Minibinder variants against the Helicobacter pylori type I R-M system S protein

The binder covers a largely helical surface of the type I restriction-modification (R-M) system S protein from Helicobacter pylori. This surface runs along the nonpolar side chains of the target's C-terminal helical region and extends to a neighboring tyrosine-bearing helix and the N-terminal segment.

Target sequence: MHKIERLLQTLAPKGVEFRKLGEVCDFQKGKSITKKAVTFGKVPVISGGRQPAYYHNEANRSGETIAISSSGVYAGYVSYWDIPVFLADSFSVSPKQKTLMPKYLFHYLTTQQDAIHATKSTGGIPHVYSKDLQNFLIPIPPLEIQQEIVKILDAFTELNTELNTELKALKSIIKAF

The starting design is a 65-residue minibinder that meets this surface with two helices.

Starting sequence: DPESEKIFKEFVEEMIKAFIAYKKAKKNGMDPKIAKKIYEAGIREIFKIYMKKIWDHIVTVFLSN

The predicted pose of the binder on its target:
């Protein structure tokens, strides 16, 4: 936090602007695909679940892709991909300009997952529409501050992975103590 | 910074507590598959909560200029 505070005083002395997602992001729907149309391959098909639904031989997104699941129990689930993917029952969210980092946007959206899910349609199968995210407010600090925030949140993600690995490894050690 | 250290410490404590509860549930006769599902859902929720706490702390810094 000290580095972010120092950078704010130097790079954003007047404060950090909050912008609507609709002003700073592009939202792009996926494409319907049936199980019959899937040709086995290495490309994850990102639909309504927390895991790829299938693996296909074609992609409709390349590069850094942030996907939000559109329907089902996990509607509003946010995932990040840095490999080619096929978005099906999902939509992508991408920065309009280089002043917003994809990984920073991803972390913001993950903190909003409960709020995004709360926009779901009532009755029947839950549905999240990109139009309902347009007015969400995201803080847009200078890129160097975005980079530092991504570094912190990526480090916390890594800590979570390492801690879970260590807890699993400690099963027999815990018994001895 | 003290608030960040508190958030990380609490996260680790909650993760350890969830793991101990999982092991205890199995020892006390809970179906291992059910115990594992509860544990996995619990640690996903803990991670989500503490990611948001870190984010909210950062936003507090933005608003405090």
């Amino acid at each position: 936090m000290h580095k972010i505070e120092r950078l704010l005083q130097t790079l954003a002395p007047k404060g950090v602007e909050f912008r609507k997602l609709g002003e700073v992001c592009d939202f792009q729907k996926g494409k319907s695909i049936t199980k019959k149309a899937v040709t086995f391959g290495k490309v994850p098909v990102i639909s309504g679940g927390r895991q790829p639904a299938y693996y296909h031989n074609e992609a409709n997104r390349s590069g850094e892709t942030i996907a939000i699941s559109s329907s089902g129990v996990y509607a509003g689930y946010v995932s990040y991909w840095d490999i080619p993917v096929f978005l099906a029952d999902s939509f992508s969210v991408s920065p309009k300009q280089k002043t917003l980092m994809p990984k920073y946007l991803f972390h913001y959206l993950t903190t909003q997952q409960d709020a995004i899910h709360a926009t779901k349609s009532t009755g029947g199968i839950p549905h999240v529409y990109s139009k309902d995210l347009q007015n969400f407010l995201i803080p847009i600090p200078p890129l160097e501050i975005q980079q530092e925030i991504v570094k912190i949140l990526d480090a916390f993600t890594e800590l979570n992975t390492e801690l879970n690995t260590e807890l699993k490894a400690l099963k027999s050690i815990i018994k001895a103590f | 910074d003290p608030e960040s250290e508190k958030i990380f410490k609490e996260f680790v404590e909650e993760m350890i507590k969830a793991f101990i509860a999982y092991k205890k549930a199995k020892k006390n006769g809970m179906d291992p598959k059910i115990a594992k599902k509860i544990y996995e859902a619990g640690i996903r929720e803990i991670f989500k909560i503490y990611m948001k706490k870190i984010w909210d702390h950062i936003v507090t810094v933005f608003l405090s200029n």

All structures and binding outcomes here are predicted rather than measured. Each mutant is built from and compared with the parent, the best design up to that point. Replacements always refer to the binder.

The first mutant combines R44->K and W55->F in helix 2. R44 lies near the like-charged target R50, while W55 rests against target Y104, Y108, T111, P139 and L153. The predicted result is a large setback. No reliable bound arrangement emerges, so new contacts cannot be assigned. The smaller ring may underfill the tryptophan site, although R44->K could also contribute.

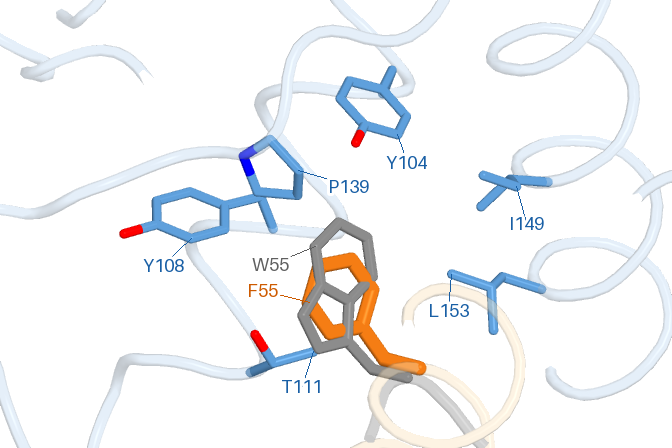
W55->F is overlaid on the parent's pose near target Y104, Y108 and L153, with the old side chain gray, the new one orange and target residues blue. Throughout, dashed lines are the polar contacts of just the one model drawn; the text counts only contacts that most of the models share.

D1->L changes the N-terminal residue, which touches target M1, and W55->S removes the indole beside target Y104 and Y108. The pair yields a binder expected to grip far less firmly than the parent. Its placement is again uncertain. Both this mutant and the previous one lack W55, suggesting that the site needs a large ring.

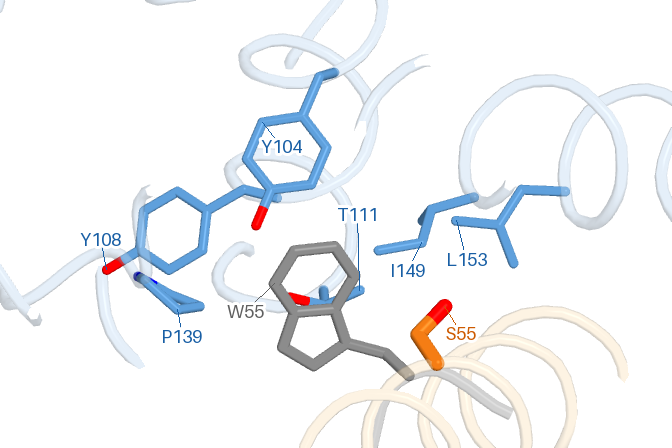
W55->S is overlaid on the parent's pose among target Y104, Y108, T111 and P139.

D1->G removes the side chain against target M1, and K26->E reverses a helix 1 charge near target K171. Modeling suggests that the binder gains affinity, and this mutant becomes the parent. G1 only grazes M1, and E26 has no consistent partner. Binder V12 now meets target L163, while binder K23 approaches K171. Relief of repulsion at position 26 is plausible, but the two effects are not separated.

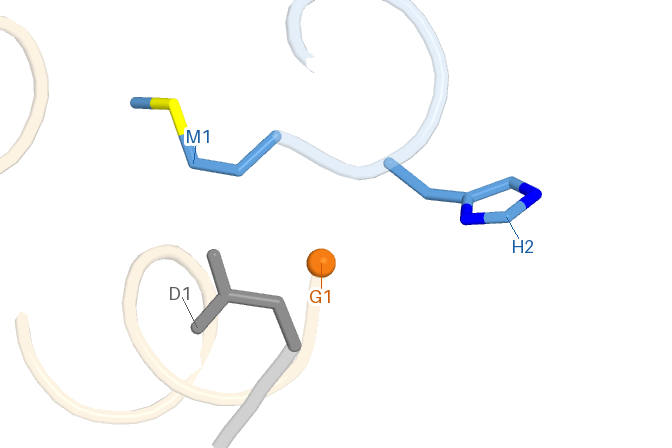
D1->G is shown beside target M1 and H2.

G1->D restores aspartate where glycine skims target M1, and M51->H replaces a helix 2 methionine lying against target L153 and F156. This mutant is predicted to be a weaker binder than the parent. D1 regains M1, and H51 hydrogen bonds to target H107 while touching T110 and F156. Binder F62 loses target P139 but reaches target I4. These mostly added contacts do not explain the decline.

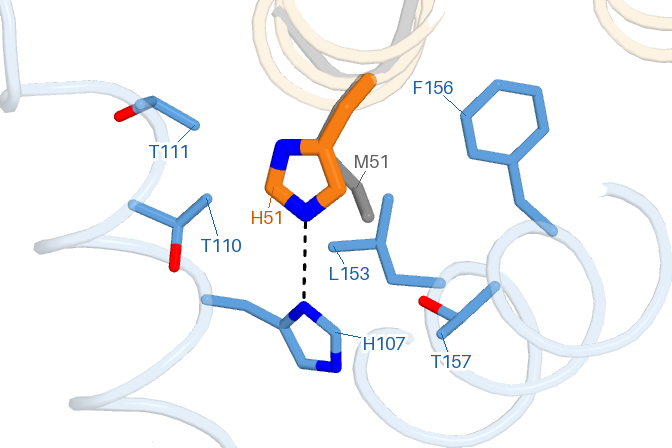
M51->H is shown with target H107, T110, L153 and F156.

F11->V shrinks a helix 1 residue touching target F156, L159 and N160. F62->Y adds a hydroxyl to a helix 2 ring surrounded by target L8, V16, P139, P141, I145 and I149. In the model, the mutant binds far worse. V11 keeps only F156, and Y62 shifts to target I4, E5 and L8. Reduced packing and a hydroxyl ill suited to a nonpolar pocket may both contribute.

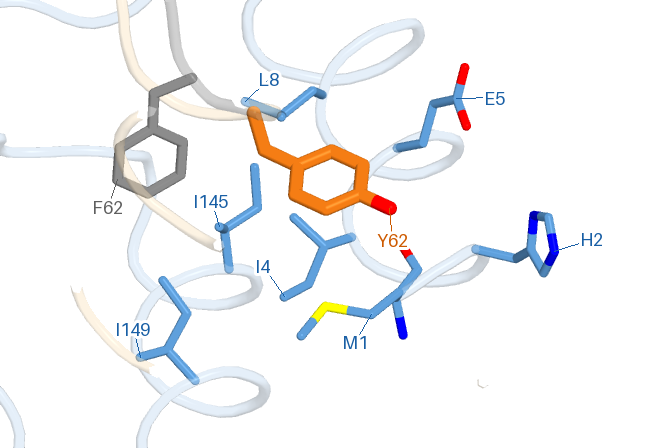
F62->Y is shown with target I4, E5, L8, I145 and I149.

K23->R alters the helix 1 lysine beside target K171, and Y50->F removes the hydroxyl from a helix 2 ring against target F156. Computed affinity is similar, and the parent is kept. R23 reaches target I174, binder E26 forms a salt bridge with K171, and F50 still meets F156. The ring at position 50 thus appears to matter more than its hydroxyl.

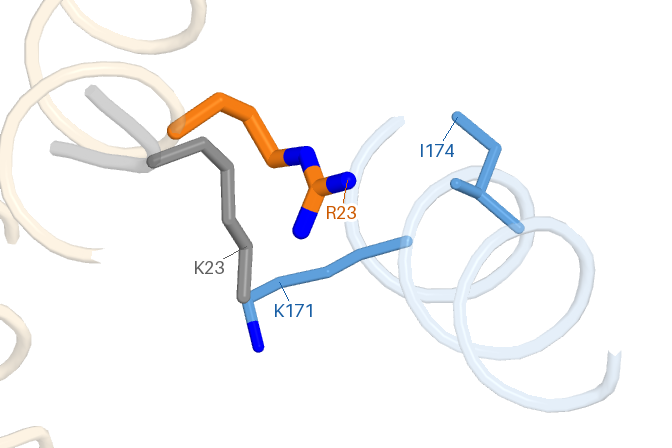
K23->R is shown near target K171 and I174.

F19->I replaces a helix 1 ring resting on target L167 and K171, while N65->V changes the C-terminal residue beside target L8. Together they amount to a large predicted setback. I19 retains only L167, and binder V12 loses target L163, although V65 adds target P13 and G15. Extra contact at the tail may be unable to offset poorer packing along helix 1.

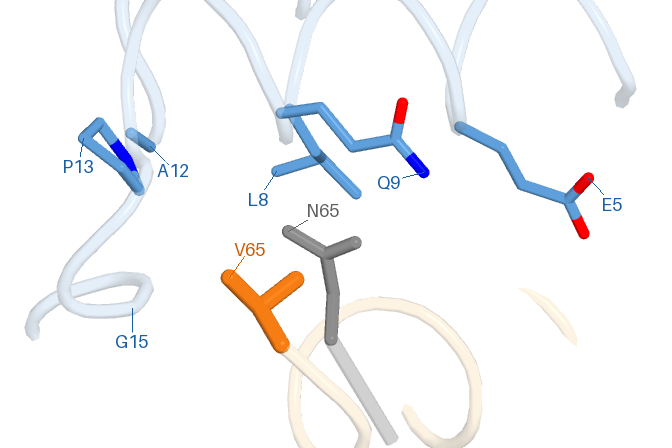
N65->V is shown with target L8, P13 and G15.

I43->M and F47->Y both fall in helix 2, where I43 brushes target N164 and F47 contacts target F156, T157 and N160. They yield a binder with a looser predicted grip. M43 touches target L163 and makes a backbone hydrogen bond with N160. Y47 hydrogen bonds to T157 but leaves F156, and binder V12 loses L163. The new polar bonds may not repay the lost nonpolar packing.

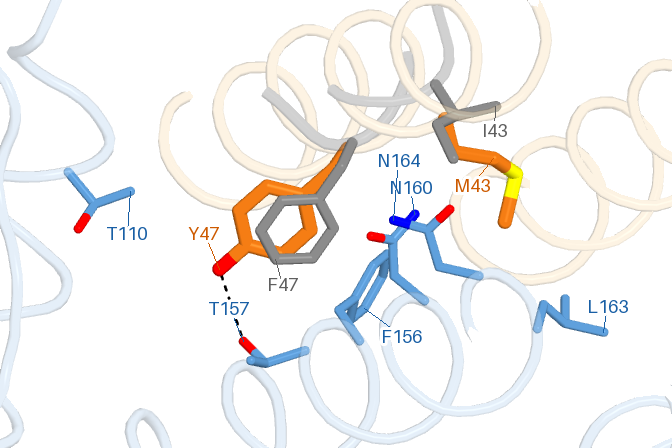
F47->Y and I43->M are shown along target F156, T157, N160, L163 and N164.

K23->L removes the positive charge next to target K171, and F62->L puts a smaller side chain in the pocket around target L8, V16 and I149. Modeling indicates a gain in affinity, and both replacements are carried forward. L23 and binder Y22 lie against K171, which forms a salt bridge with binder E26, and binder F19 reaches target L170. L62 keeps the pocket contacts except target I145. Removing repulsion while keeping the pocket filled is a likely explanation, though neither replacement is tested alone.

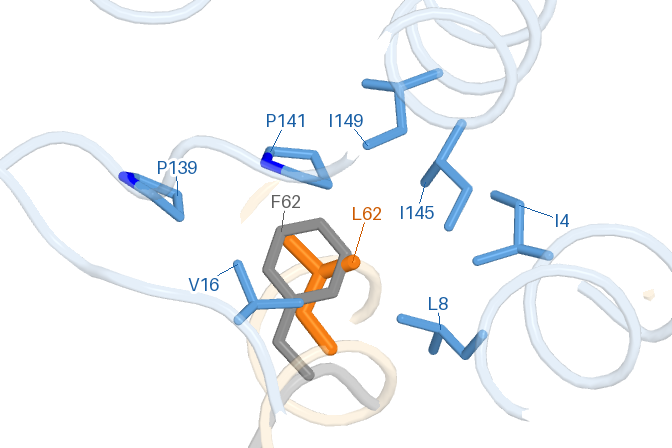
F62->L is shown among target L8, V16, P139, P141, I145 and I149.

F8->H changes a helix 1 ring against target F156 and L159, and W55->K puts a charge where tryptophan meets target Y104, Y108 and P139. The mutant is predicted to be by far the weaker binder. H8 loses F156. K55 hydrogen bonds to target T110 but gives up both tyrosines and P139, and the salt bridge from binder K48 to target D114 disappears. The result again fits a need for tryptophan, although H8 may share responsibility.

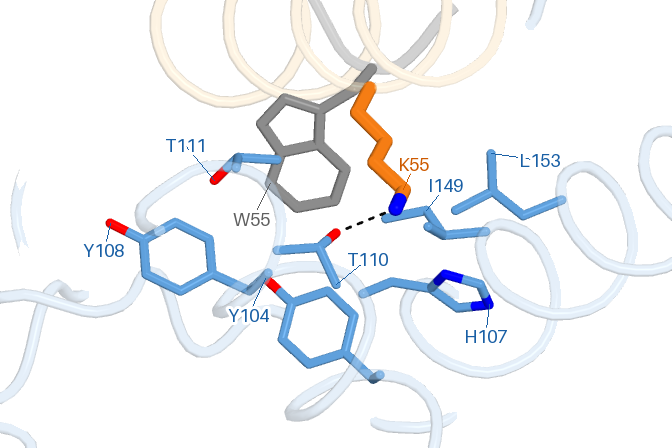
W55->K is shown with target Y104, H107, Y108, T110 and T111.

L62->I and L63->V introduce beta-branched residues at the end of helix 2, where L62 occupies the nonpolar pocket and L63 touches target F18. In the model, the mutant binds about as well as the parent, which is retained. I62 keeps only target V16, V63 has no stable contact, and binder N65 picks up target L8. This end appears to tolerate lighter packing.

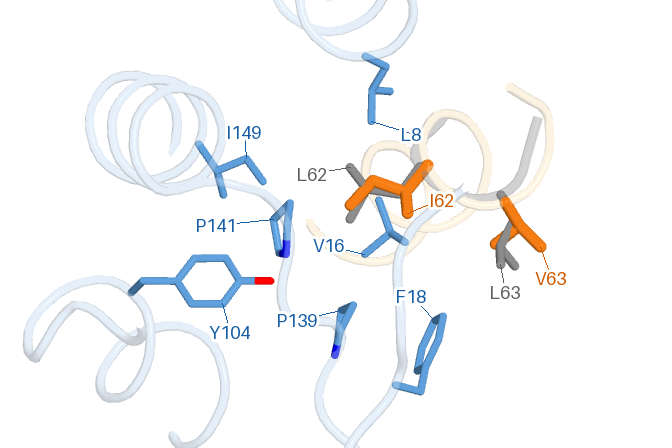
L62->I and L63->V are shown near target L8, V16, F18 and P139.

F11->M replaces the ring against target F156, L159 and N160, and R44->G deletes the side chain beside target R50. Computed affinity is lower than the parent's. M11 only skims N160, G44 makes no lasting contact, and binder V12 loses target L159. Lost ring packing, or glycine's tendency to destabilize helices, may outweigh any relief of charge repulsion.

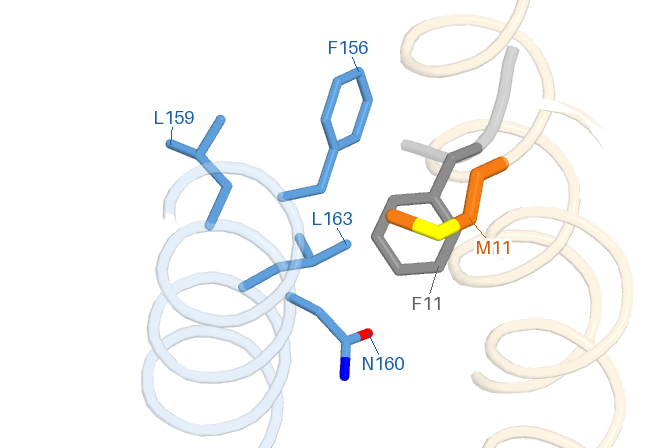
F11->M is shown with target F156, L159, N160 and L163.

E26->L removes the carboxylate paired with target K171, and F47->Y modifies the ring against target F156, T157 and N160. The predicted change is neutral, so the parent stands. L26 scarcely reaches K171, while Y47 hydrogen bonds to T157 and this time keeps F156. Either both replacements matter little or their effects cancel.

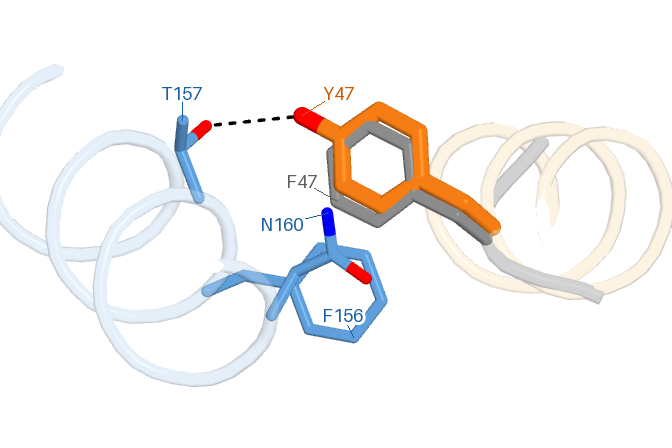
F47->Y is shown beside target F156, T157 and N160.

F8->M and M15->E alter helix 1, where F8 touches target F156 and L159 and M15 touches target L163. The resulting binder is expected to grip about as firmly as the parent and is not carried forward. Both new side chains keep those partners. Binder V12 loses L159 and L163, while binder E26 gains a salt bridge to target K175. Methionine and the nonpolar stem of glutamate may provide adequate packing here.

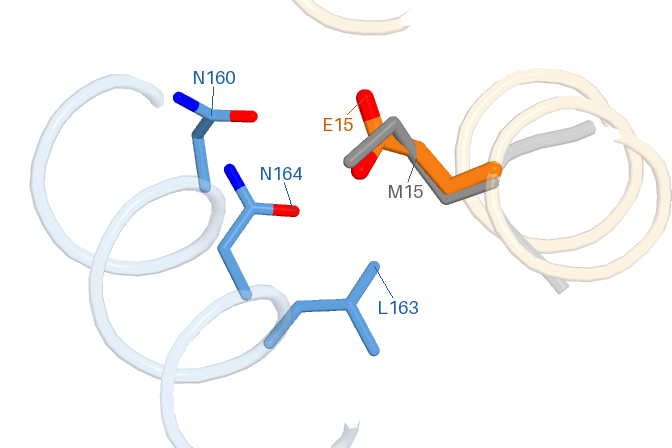
M15->E is shown near target N160, L163 and N164.

P2->D changes a residue at the start of helix 1 with no regular target partner, and F8->M replaces the ring on target F156 and L159. Modeling suggests that affinity is retained, and the parent is unchanged. D2 also stays free of the target, while M8 keeps F156 alone. Position 8 again seems to accept a flexible nonpolar residue.

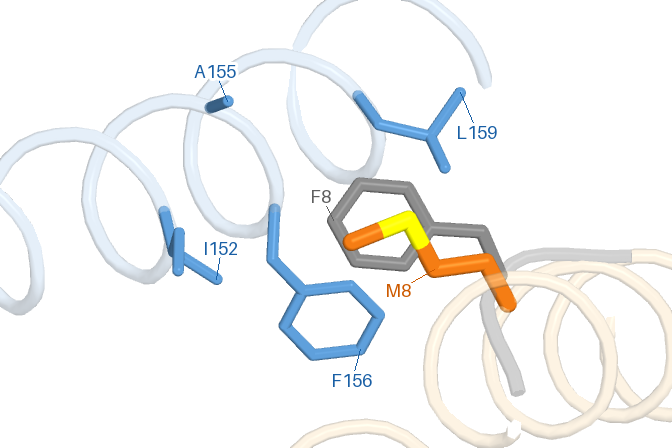
F8->M is shown with target I152, A155, F156 and L159.

F11->Q puts an amide in place of the ring on target F156, L159 and N160, and V59->S alters a helix 2 residue that grazes target F18. The mutant is the weaker binder in the prediction. Q11 keeps only F156, and S59 has no persistent contact. Valine, methionine and glutamine at position 11 all reduce packing and accompany declines, suggesting a preference for phenylalanine, though each comes with a second replacement.

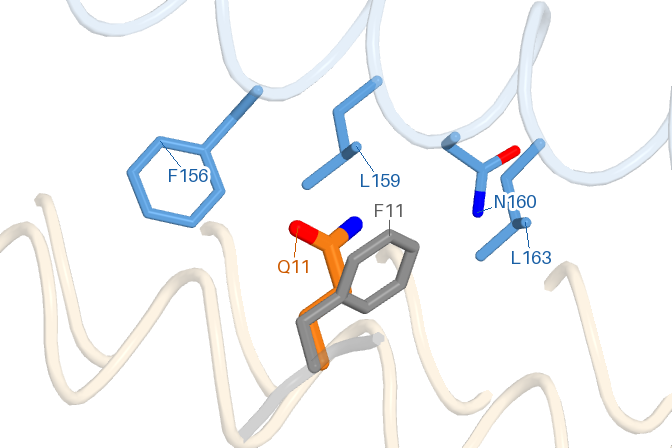
F11->Q is shown against target F156, L159, N160 and L163.

S4->I enlarges a helix 1 residue in marginal contact with target M1, and M51->H replaces the methionine on target L153 and F156. In the model, this mutant binds better, and it becomes the parent. Binder I4 packs against M1, while H51 hydrogen bonds to target H107 and touches T110 and F156. Binder W55 also gains H107, and binder F8 gains target A155. Because H51 makes the same contacts in the less favorable mutant containing G1->D, its hydrogen bond cannot by itself account for the outcome. The accompanying replacement or the changed parent probably matters.

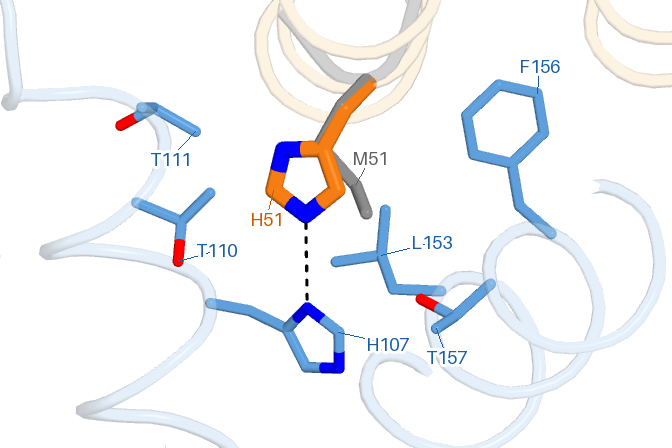
M51->H is shown among target H107, T110, T111, L153 and F156.

This mutant is the best design overall, with predicted binding far stronger than that of the starting design. It carries D1->G, S4->I, K23->L, K26->E, M51->H and F62->L, and its interface is modeled with confidence.

Final sequence: GPEIEKIFKEFVEEMIKAFIAYLKAEKNGMDPKIAKKIYEAGIREIFKIYHKKIWDHIVTVLLSN

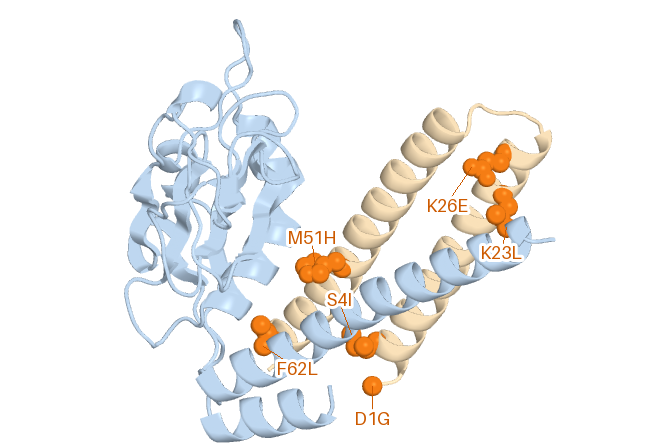
The final complex is shown with the target pale blue, the binder pale orange and the side chains that differ from the start as orange spheres.

The predictions favor a binder with large aromatic residues at the center of its interface. The clearest preferences are tryptophan at position 55, against target Y104, Y108 and P139, and phenylalanine at 11, against target F156, L159 and N160. Binder F47, Y50 and I54 also surround F156, and a single mutant suggests keeping binder F19 on target L167. Since all replacements come in pairs, these assignments remain inferences.

Near target K171, the favored designs drop the binder's lysines for leucine at 23 and glutamate at 26, although the salt bridge appears dispensable. At the other end, they place leucine at 62 in the pocket by target L8 and V16, with glycine at 1 and isoleucine at 4 near target M1. Histidine at 51 can pair with target H107, and position 8 accepts phenylalanine or methionine. The predictions argue against smaller or polar residues at 11 and 55, a hydroxyl at 62, and giving up nonpolar packing to gain a hydrogen bond.